# Binder Edits Against a PemK/MazF Family Toxin

The target is a type II toxin-antitoxin system PemK/MazF family toxin, or one domain of it.

Target sequence: MIDDAKGILSELKDKMKEESCIKRGEDLCVGDIFEMDMDANDGLILTEGYPTRLKYVVVVGITSKGDAYGSYLINSEINFSKQDAVMMKYQYPLLQKNYPELLEYDSYLDCTDLFNLKRKKIVARKANKRGTLTKEDYHNVRELACNSELLSDHEKKLFGLNESVN

Starting binder sequence: DEEMLRILGEEMQFLSEEHFEMMLQIMAARGISAEVRQRAREMFEQFEAAYEAANSPAGQRAARAARFQRRGQ

Structure prediction before any mutation:
């Protein structure tokens, strides 16, 4: 019974390894930065008068189903209305000097708010890759996400955030 | 059978449809009954419905709200 289930899962994992799980050379990777128009259907909170907003987006995870990206957004300002001690530790600084072709100002990656962005939507909106996190920022952002108190165990497993950065 | 489905269900909810079909083929090759395989499919369909609901605009708002409730706990 338990051994039967473990055997089934072990054989499945072996077959999944033999199958190339990611073959698309143009797909976004964890740590990539892209830009995309976002709207309220993406979960973005919009002020009246704008149907969409262009956002810089950092991929921090890919769903176990392979169809979507878990993402944090880059902001040039901290949203003071949401700042308490817990939320402030999830505002990760991105220094302009490390991203001179991307950022006009020192900015923040908002790790309080994980967006689920479908691969098809990213393609349909012609998202444009703009760069990749530095090695240091990548490790620190992954650690924040993997250890986030804001994400459930299920969400972490879904987006590949249930294990520490290798 | 119930314990097996429980254990499989822990992983099933993270599988793509293609990989779930692989799991069904493995179960069949190992002699797992059609009844149990049908129960596994019903479970997977429920997981897929939940996944789609969670990815809807309303589901994403609910997830954000739940995350804010978890802060400081």
């Amino acid at each position: 019974m338990i051994d039967d289930a473990k055997g089934i899962l072990s054989e499945l994992k072996d077959k999944m390894k033999e199958e190339s799980c990611i073959k698309r050379g143009e797909d976004l990777c964890v740590g990539d930065i892209f830009e995309m128009d976002m709207d309220a259907n993406d979960g973005l909170i919009l002020t009246e008068g704008y149907p969409t907003r262009l956002k810089y987006v950092v991929v921090v995870g890919i769903t176990s189903k392979g169809d979507a990206y878990g993402s944090y957004l880059i902001n040039s300002e901290i949203n003071f209305s949401k700042q308490d001690a817990v939320m402030m530790k999830y505002q990760y600084p991105l220094l302009q000097k490390n991203y001179p072709e991307l950022l006009e100002y020192d900015s923040y990656l908002d790790c309080t708010d994980l967006f689920n962005l479908k691969r098809k939507k990213i393609v349909a909106r012609k998202a444009n890759k703009r760069g990749t996190l530095t090695k240091e920022d990548y490790h620190n952002v992954r650690e924040l996400a993997c250890n986030s108190e804001l994400l459930s165990d299920h969400e972490k497993k879904l987006f590949g955030l249930n294990e520490s950065v290798n | 059978d119930e314990e097996m489905l429980r254990i499989l269900g822990e992983e099933m909810q993270f599988l793509s449809e293609e990989h779930f079909e692989m799991m069904l083929q493995i179960m069949a090759a190992r002699g797992i009954s059609a009844e149990v395989r049908q129960r596994a499919r019903e479970m997977f369909e429920q997981f897929e419905a939940a996944y789609e609901a969670a990815n809807s605009p309303a589901g994403q708002r609910a997830a954000r709200a739940a995350r804010f409730q978890r802060r400081g706990q």

Every structure and every binding outcome below is computed by a structure prediction model; no assay has measured any of them.

## Helix 4 Tail and Helix 3

The first candidate carries two edits, Tyr51 to Ser and Arg71 to Phe. Benchmarked against the running best, here the starting design, it is predicted to rank far lower for binding, so it is set aside. In the starting design, Tyr51 on binder helix 3 packs on target Lys65, Asp67 and Leu158 and hydrogen-bonds to Asp67. Arg71, near the end of helix 4, pairs with target Asp84 and packs on Met87. The variant has no reliable predicted placement, so its new contacts cannot be read. Serine lacks the aromatic ring and phenylalanine lacks the charge, which may both matter.

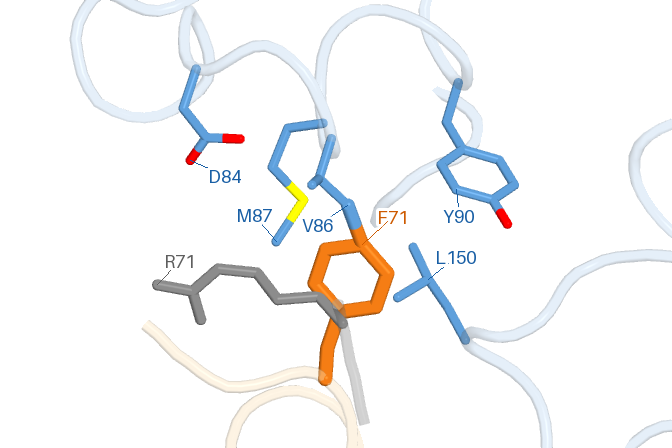
Close-up of Arg71 to Phe, with the old side chain in gray, the new one in orange and target residues Asp84, Val86, Met87 and Leu150 among those in blue. Each close-up shows one of several predicted models, with close polar atoms joined by dashes; some don't hold up in repeat predictions, and the text doesn't count them.

The next candidate edits Phe68 to Arg and Arg71 to Val. The model says the pair strengthens the interface with the target, and both edits carry forward. Arg68 still packs on target Met87, as Phe68 did. Val71 gives up the salt bridge to Asp84 but packs on Val86, Met87 and Leu150. A small hydrophobic side chain probably suits that nonpolar patch, though the two edits are not separated.

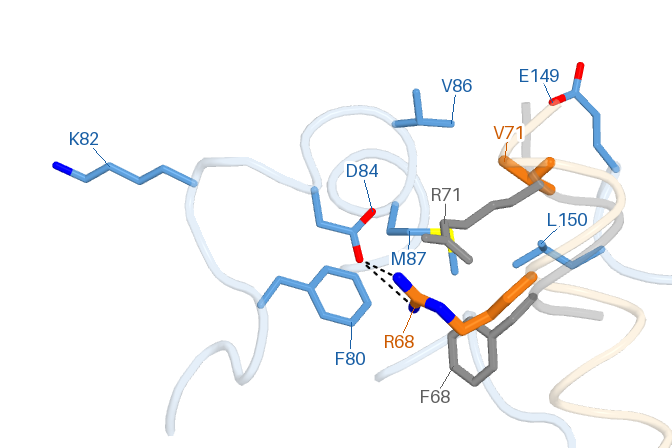
Close-up of Arg71 to Val and Phe68 to Arg, near target residues Asp84, Val86, Met87 and Leu150.

Four edits come together next: Ile7 to Gln, Phe14 to Leu, Arg67 to Lys and Arg68 to Gln. The candidate's affinity for the target is estimated to be far lower than that of the running best, which stands. On helix 1, Ile7 packs on target Ile2 and Ala5, while Phe14 packs on His154, Lys157 and Leu158. On helix 4, Arg67 pairs with Glu155 and packs on Leu150 and Leu151. The variant's pose is too uncertain to show what replaces these contacts. Polar glutamine is a likely poor match for the nonpolar surface at Ile7, but the edits share the result.

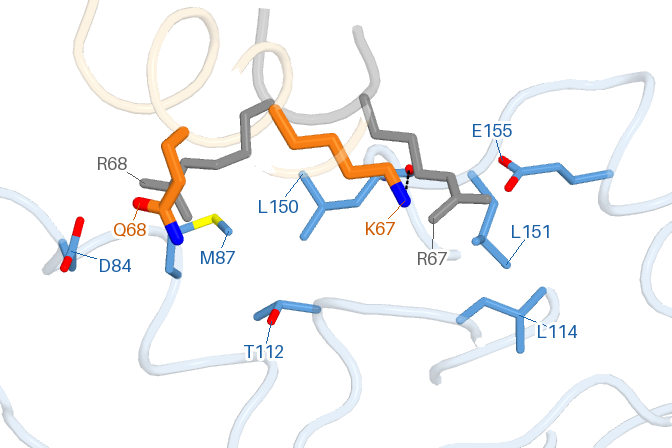
Close-up of Arg67 to Lys and Arg68 to Gln, near target residues Met87, Leu150, Leu151 and Glu155.

## Polar Contacts on Helices 1, 2 and 4

This candidate combines Gln13 to Asp, Arg30 to Asn, Pro57 to Tyr and Arg70 to Asn. The predicted outcome is a large loss of binding to the target, and none of the edits is kept. Asp13 keeps its backbone hydrogen bond to target Lys65 but loses the side-chain one to His154. Asn30 only grazes Ile8 and Glu11, where Arg30 paired with Glu11 and hydrogen-bonded to the backbone of Gly7. Asn70 loses the salt bridge to Glu155 and the hydrogen bond to the backbone of Leu150. Tyr57 actually widens its packing, from Asn41 to Ala40, Asn41 and Gly43. The shorter, uncharged asparagines probably cannot replace the arginines.

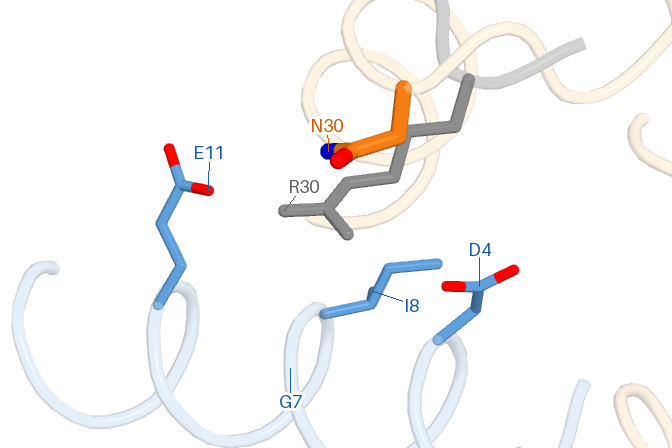
Close-up of Arg30 to Asn, near target residues Asp4, Gly7, Ile8 and Glu11.

Position 70 changes again in a candidate with Pro57 to Asn and Arg70 to Ser. Benchmarked against the running best, it is predicted to rank lower for binding, and it goes no further. Asn57, at the start of helix 4, still packs on target Asn41 and adds a hydrogen bond to that residue's backbone. Ser70 has no lasting contact, so the links to Glu155 and Leu150 vanish. The contacts point towards the loss of a long, charged side chain at position 70, without proving it.

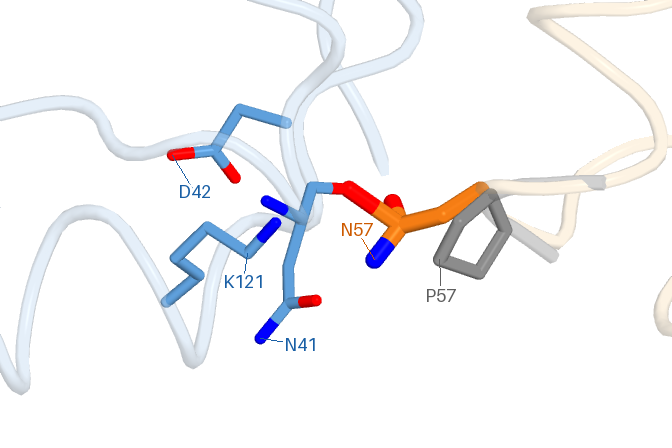
Close-up of Pro57 to Asn, near target residues Asn41, Asp42 and Lys121.

## Helix 3 and the Helix 4 Tail

The next candidate edits Phe44 to Tyr, Glu52 to Arg, Gln60 to Arg and Val71 to Arg. The model says this set greatly weakens the interface with the target, so the running best is unchanged. Phe44 has no stable target contact beforehand. Glu52 sits between target Lys118, which it pairs with, and Asp67, which repels it; arginine would reverse both relationships. Gln60 hydrogen-bonds to the backbone of Asn116, and Val71 packs on Val86, Met87 and Leu150. With no dependable pose for the variant, the cause stays open.

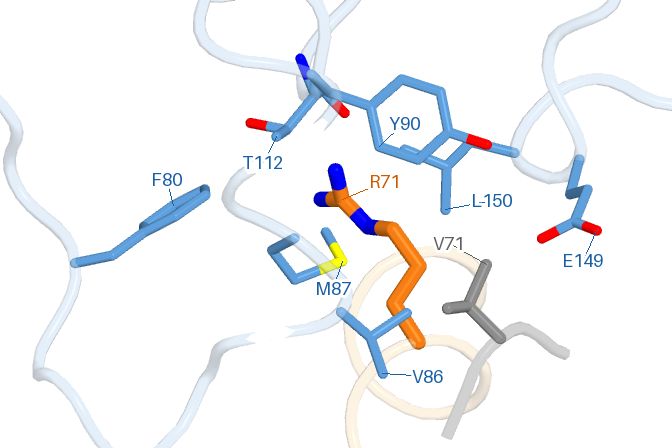
Close-up of Val71 to Arg, with the variant laid onto the earlier design's pose, near target residues Val86, Met87, Glu149 and Leu150.

A candidate with Ala28 to Lys, Met43 to Gln, Arg68 to Phe and Val71 to Arg follows, returning positions 68 and 71 to their starting residues. Its affinity for the target is estimated to be lower than that of the running best, so Arg68 and Val71 remain. Arg71 regains the salt bridge to target Asp84 while still packing on Val86, Met87 and Leu150. Phe68 makes only slight contact with Met87. Positions 28 and 43 lack steady target contacts before and after. The contacts do not clearly explain the drop.

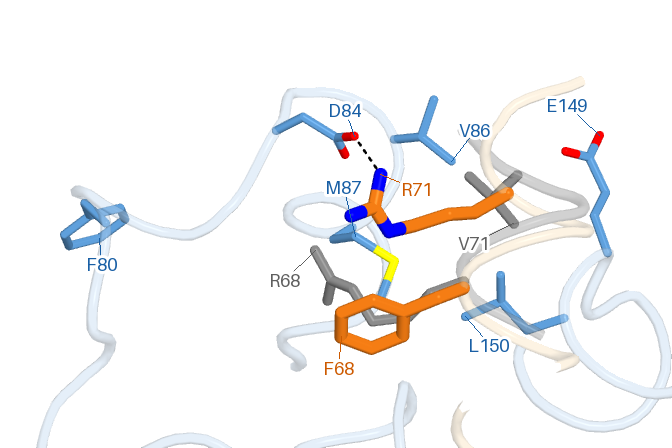
Close-up of Val71 to Arg and Arg68 to Phe, near target residues Asp84, Val86, Met87 and Leu150.

## Helix 1 and Neighboring Contacts

Two helix 1 edits, Glu3 to Asp and Phe14 to Trp, make up the next candidate. The predicted outcome is a large loss of binding to the target, and Phe14 stays. Glu3 has only a marginal contact with target Ile2. Phe14 packs on His154, Lys157 and Leu158, and its backbone hydrogen-bonds to Ser64. Tryptophan is also aromatic but larger, so size may be the difficulty; the variant's uncertain pose cannot confirm it.

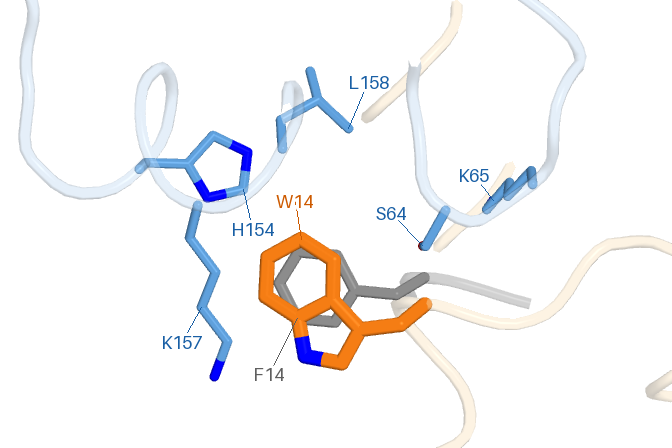
Close-up of Phe14 to Trp, near target residues Ser64, His154, Lys157 and Leu158.

The following candidate edits Glu52 to His and Pro57 to Ala. Benchmarked against the running best, it is predicted to rank lower for binding, and both original residues are retained. His52 has no stable target contact, losing the salt bridge to Lys118 along with the repulsion from Asp67. Ala57 still packs on Asn41. Loss of the negative charge opposite Lys118 is a plausible reason, but the pair is not resolved.

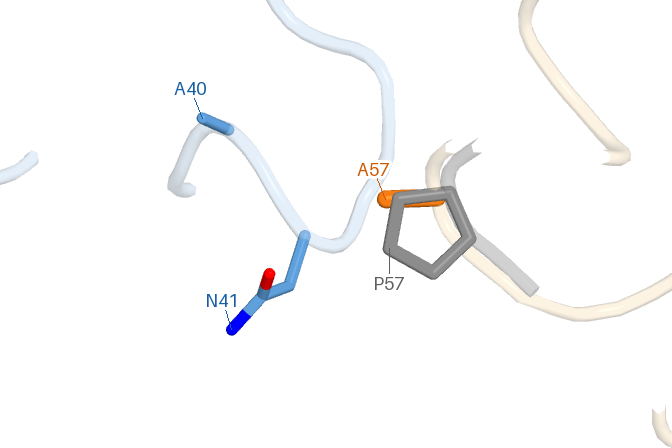
Close-up of Pro57 to Ala, near target residues Ala40 and Asn41.

## Positions 30, 60 and 64

Next come Arg30 to Tyr on helix 2 and Gln60 to His on helix 4. The model says these edits strengthen the interface with the target, and both join the running best. Tyr30 loses the salt bridge to target Glu11 but packs on Asp4, Gly7 and Ile8 and keeps a hydrogen bond to the backbone of Gly7. His60 trades its hydrogen bond to the backbone of Asn116 for one to Asp42, and packs on Asp42 and Gly43. The aromatic ring at position 30 may offer broader packing, though credit belongs to the pair.

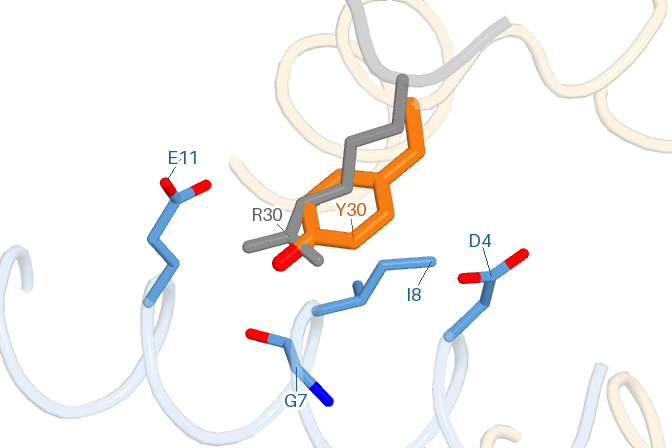
Close-up of Arg30 to Tyr, near target residues Asp4, Gly7, Ile8 and Glu11.

The next candidate edits His60 to Ala and Arg64 to Trp. Its affinity for the target is estimated to be lower than that of the running best, which keeps His60 and Arg64. Ala60 hardly reaches Gly43 and loses the hydrogen bond to the backbone of Asp42. Trp64 hydrogen-bonds to and packs on target Asp113, but the salt bridge, the packing on Ile45 and the hydrogen bond to the backbone of Gly43 are gone. An uncharged side chain is probably a weaker partner for Asp113.

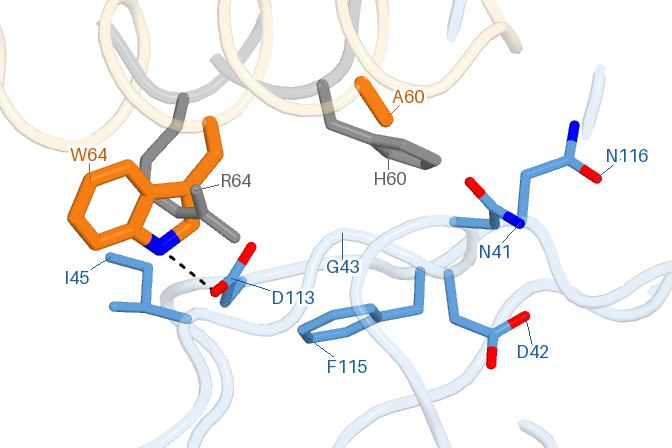
Close-up of Arg64 to Trp and His60 to Ala, near target residues Asp42, Gly43, Ile45 and Asp113.

## Helix 2 Against the Target's First Helix

This candidate contains Asp1 to Asn, His19 to Phe, Glu21 to Gln and Ile26 to Asp. The predicted outcome is a gain in binding to the target, and all four edits carry forward. Phe19 replaces a hydrogen bond to target Glu19 with packing across Leu12, Lys15, Met16 and Glu19. Asp26 keeps contact with Ile8 and pairs with Lys15, despite lying near like-charged Glu11. Asn1 hardly meets Met1, and position 21 has no steady contact before or after. The larger nonpolar surface at position 19 and the new charge pair at 26 are reasonable contributors, but they are not isolated.

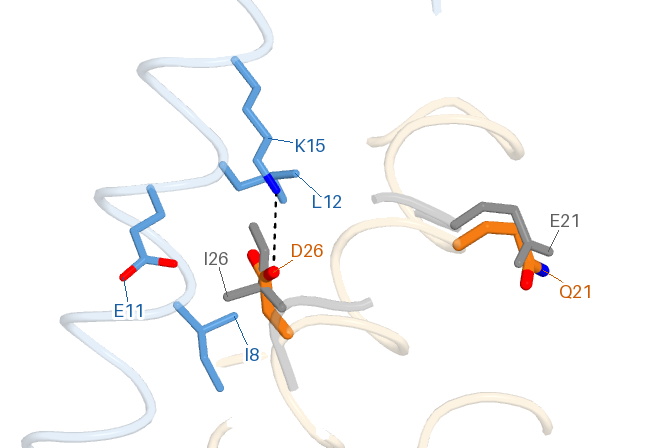
Close-up of Ile26 to Asp and Glu21 to Gln, near target residues Ile8, Glu11, Leu12 and Lys15.

## Helix 4 Anchors

A further candidate edits Glu3 to Pro, Gln13 to Gly, His60 to Tyr and Arg70 to Lys. Benchmarked against the running best, it is predicted to rank far lower for binding, and all four edits are dropped. Gln13 hydrogen-bonds to target His154, an interaction glycine has no side chain to make. Proline is generally disruptive within helices, which may trouble position 3. Arg70 pairs with Glu155 and hydrogen-bonds to the backbone of Leu150; lysine keeps the charge, but the unreliable pose leaves its contacts unknown.

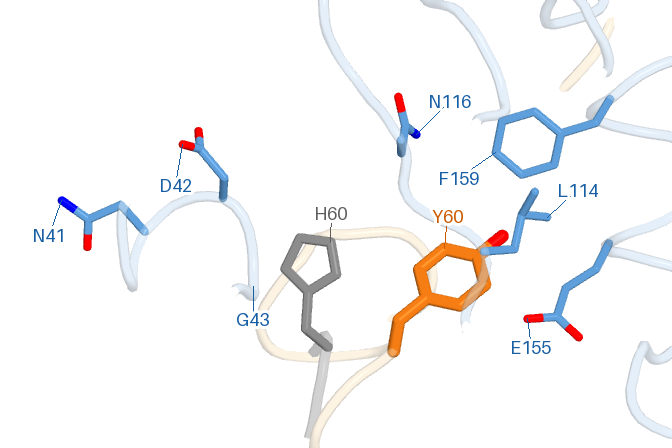
Close-up of His60 to Tyr, with the variant laid onto the earlier design's pose, near target residues Asn41, Asp42, Gly43 and Asn116.

Two arginines change in the next candidate: Arg64 to Val and Arg70 to Leu. The model says this greatly weakens the interface with the target, so both arginines stay. Arg64 pairs with Asp113, and Arg70 with Glu155. Valine and leucine carry no charge to offer these acidic target residues, a likely reason for the drop, although no trustworthy pose shows where they go.

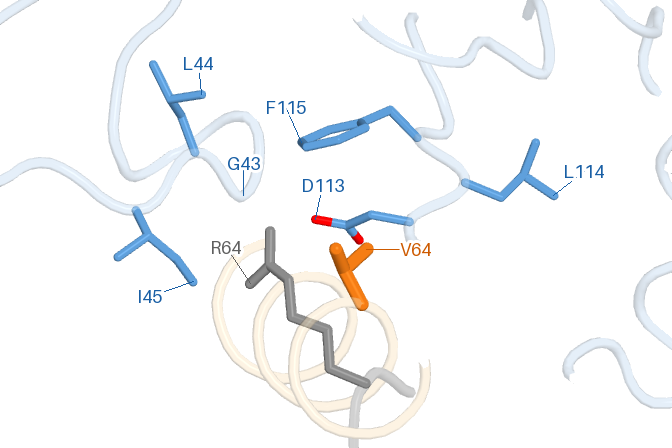
Close-up of Arg64 to Val, with the variant laid onto the earlier design's pose, near target residues Gly43, Ile45, Asp113 and Phe115.

His60 to Thr and Arg67 to Gln form the next candidate. Its affinity for the target is estimated to be far lower than that of the running best, which is unaltered. Arg67 pairs with target Asp113 and Glu155, hydrogen-bonds to the backbone of Leu114, and packs on Leu150 and Leu151. Glutamine is polar but neutral, so it cannot form those salt bridges. That probably contributes, alongside whatever His60 to Thr does.

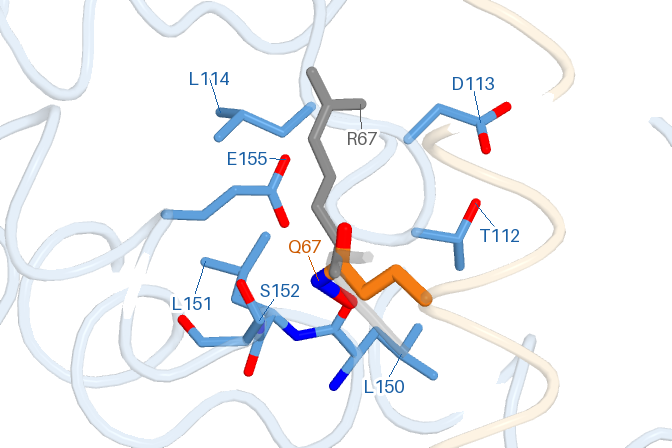
Close-up of Arg67 to Gln, near target residues Asp113, Leu114, Leu150 and Glu155.

## Aromatic Contacts and Helix 1

The next candidate edits Phe14 to Ser and Tyr51 to Trp. The predicted outcome is a large loss of binding to the target, and both aromatic residues are retained. Phe14 packs on His154, Lys157 and Leu158; serine is small and polar, a likely poor substitute. Tyr51 packs on Lys65, Asp67 and Leu158 and hydrogen-bonds to Asp67 and Asn116. Tryptophan keeps an aromatic ring but changes its size and polarity, and no firm pose reveals its contacts.

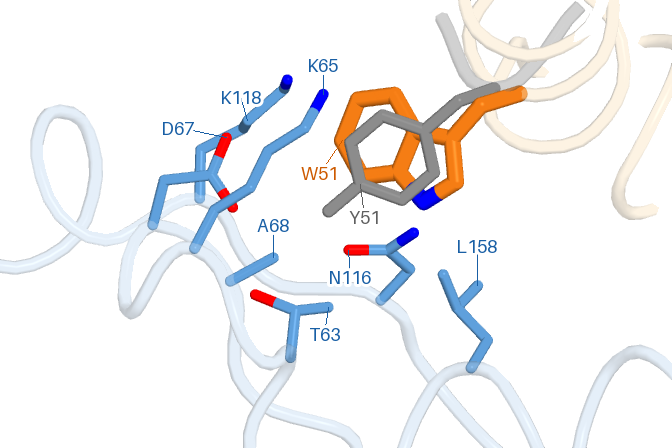
Close-up of Tyr51 to Trp, near target residues Lys65, Asp67, Asn116 and Leu158.

Position 14 returns in a candidate with Met4 to Leu and Phe14 to Trp. Benchmarked against the running best, it is predicted to rank far lower for binding, and neither edit is adopted. Here the pose is readable. Trp14 packs on target His154 and Leu158 but loses Lys157 and the backbone hydrogen bond to Ser64. Leu4 shifts from Met1 to Ala5. Hydrogen bonds from Gln13 to His154 and from Tyr51 to Asn116 also disappear. The larger ring may fit less well at position 14, though Met4 to Leu shares the outcome.

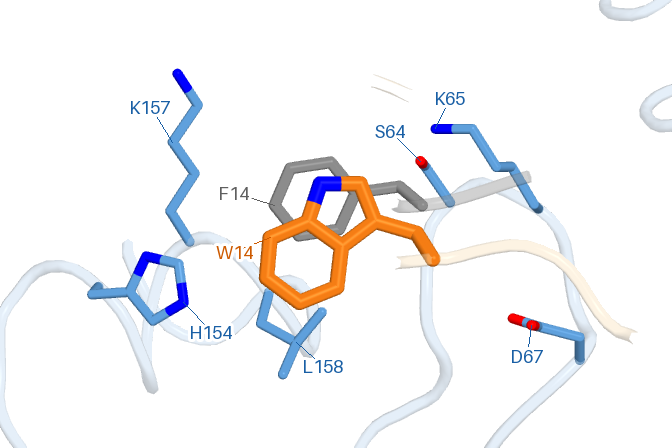
Close-up of Phe14 to Trp, near target residues Ser64, His154, Lys157 and Leu158.

Another candidate combines Ile7 to Asp, Leu15 to Trp, Phe19 to Met and Arg64 to Phe. The model says this set weakens the interface with the target, and the running best is kept. Asp7 merely brushes target Lys6, losing Ile2 and Ala5. Trp15 keeps its backbone hydrogen bond to Lys65 and packs on Lys13 and Met16. Met19 packs on Met16 and Ser20, a narrower contact than Phe19 makes. Phe64 packs on Met87, Thr112 and Asp113 but cannot form the salt bridge. Putting a charge on the nonpolar patch at position 7 and removing one at 64 are both plausible costs.

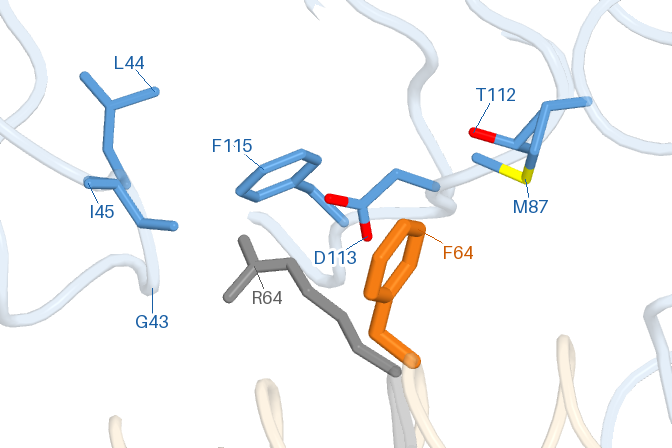
Close-up of Arg64 to Phe, near target residues Gly43, Ile45, Met87 and Asp113.

## The Final Design

The best design overall is the one that gained Asn1, Phe19, Gln21 and Asp26, on top of Tyr30, His60, Arg68 and Val71. It is predicted to bind far better than the starting design.

Final binder sequence: NEEMLRILGEEMQFLSEEFFQMMLQDMAAYGISAEVRQRAREMFEQFEAAYEAANSPAGHRAARAARRQRVGQ

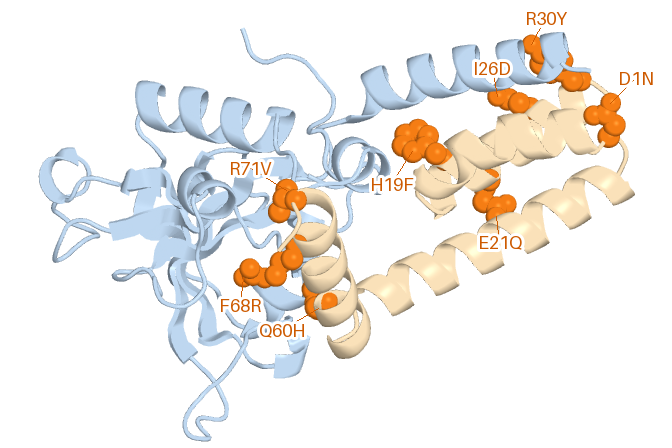
The whole final complex, with the target in pale blue, the binder in pale orange and the side chains that differ from the start as orange spheres.

## What This Target Wants From a Binder

The predictions favor a nonpolar helix 1 face, with Ile7 against target Ile2 and Ala5 and Phe14 against His154, Lys157 and Leu158. Leucine, serine and tryptophan at position 14 all appear in candidates predicted to be far weaker, always beside other edits. Tyr51 likewise seems best kept: neither serine nor tryptophan accompanies a gain.

On helix 4, long, positively charged side chains at 64, 67 and 70 suit the target's acidic Asp113 and Glu155. Every neutral replacement tried there belongs to a losing set, as does lysine at 67 and 70, so charge alone may not suffice. His60 accompanies a gain, while alanine, threonine and tyrosine there do not. Val71 suits the patch formed by Val86, Glu149 and Leu150.

On helix 2, the predictions favor Phe19 over Leu12 and Met16, Asp26 opposite Lys15, and Tyr30 near Ile8 and Glu11. Keeping Glu52 opposite Lys118 also looks sensible.

The changes to avoid are polar or charged residues at position 7, uncharged ones at the helix 4 arginines, and resized aromatics at 14. Because every candidate combined edits, these are leanings, and single edits would be needed to settle them.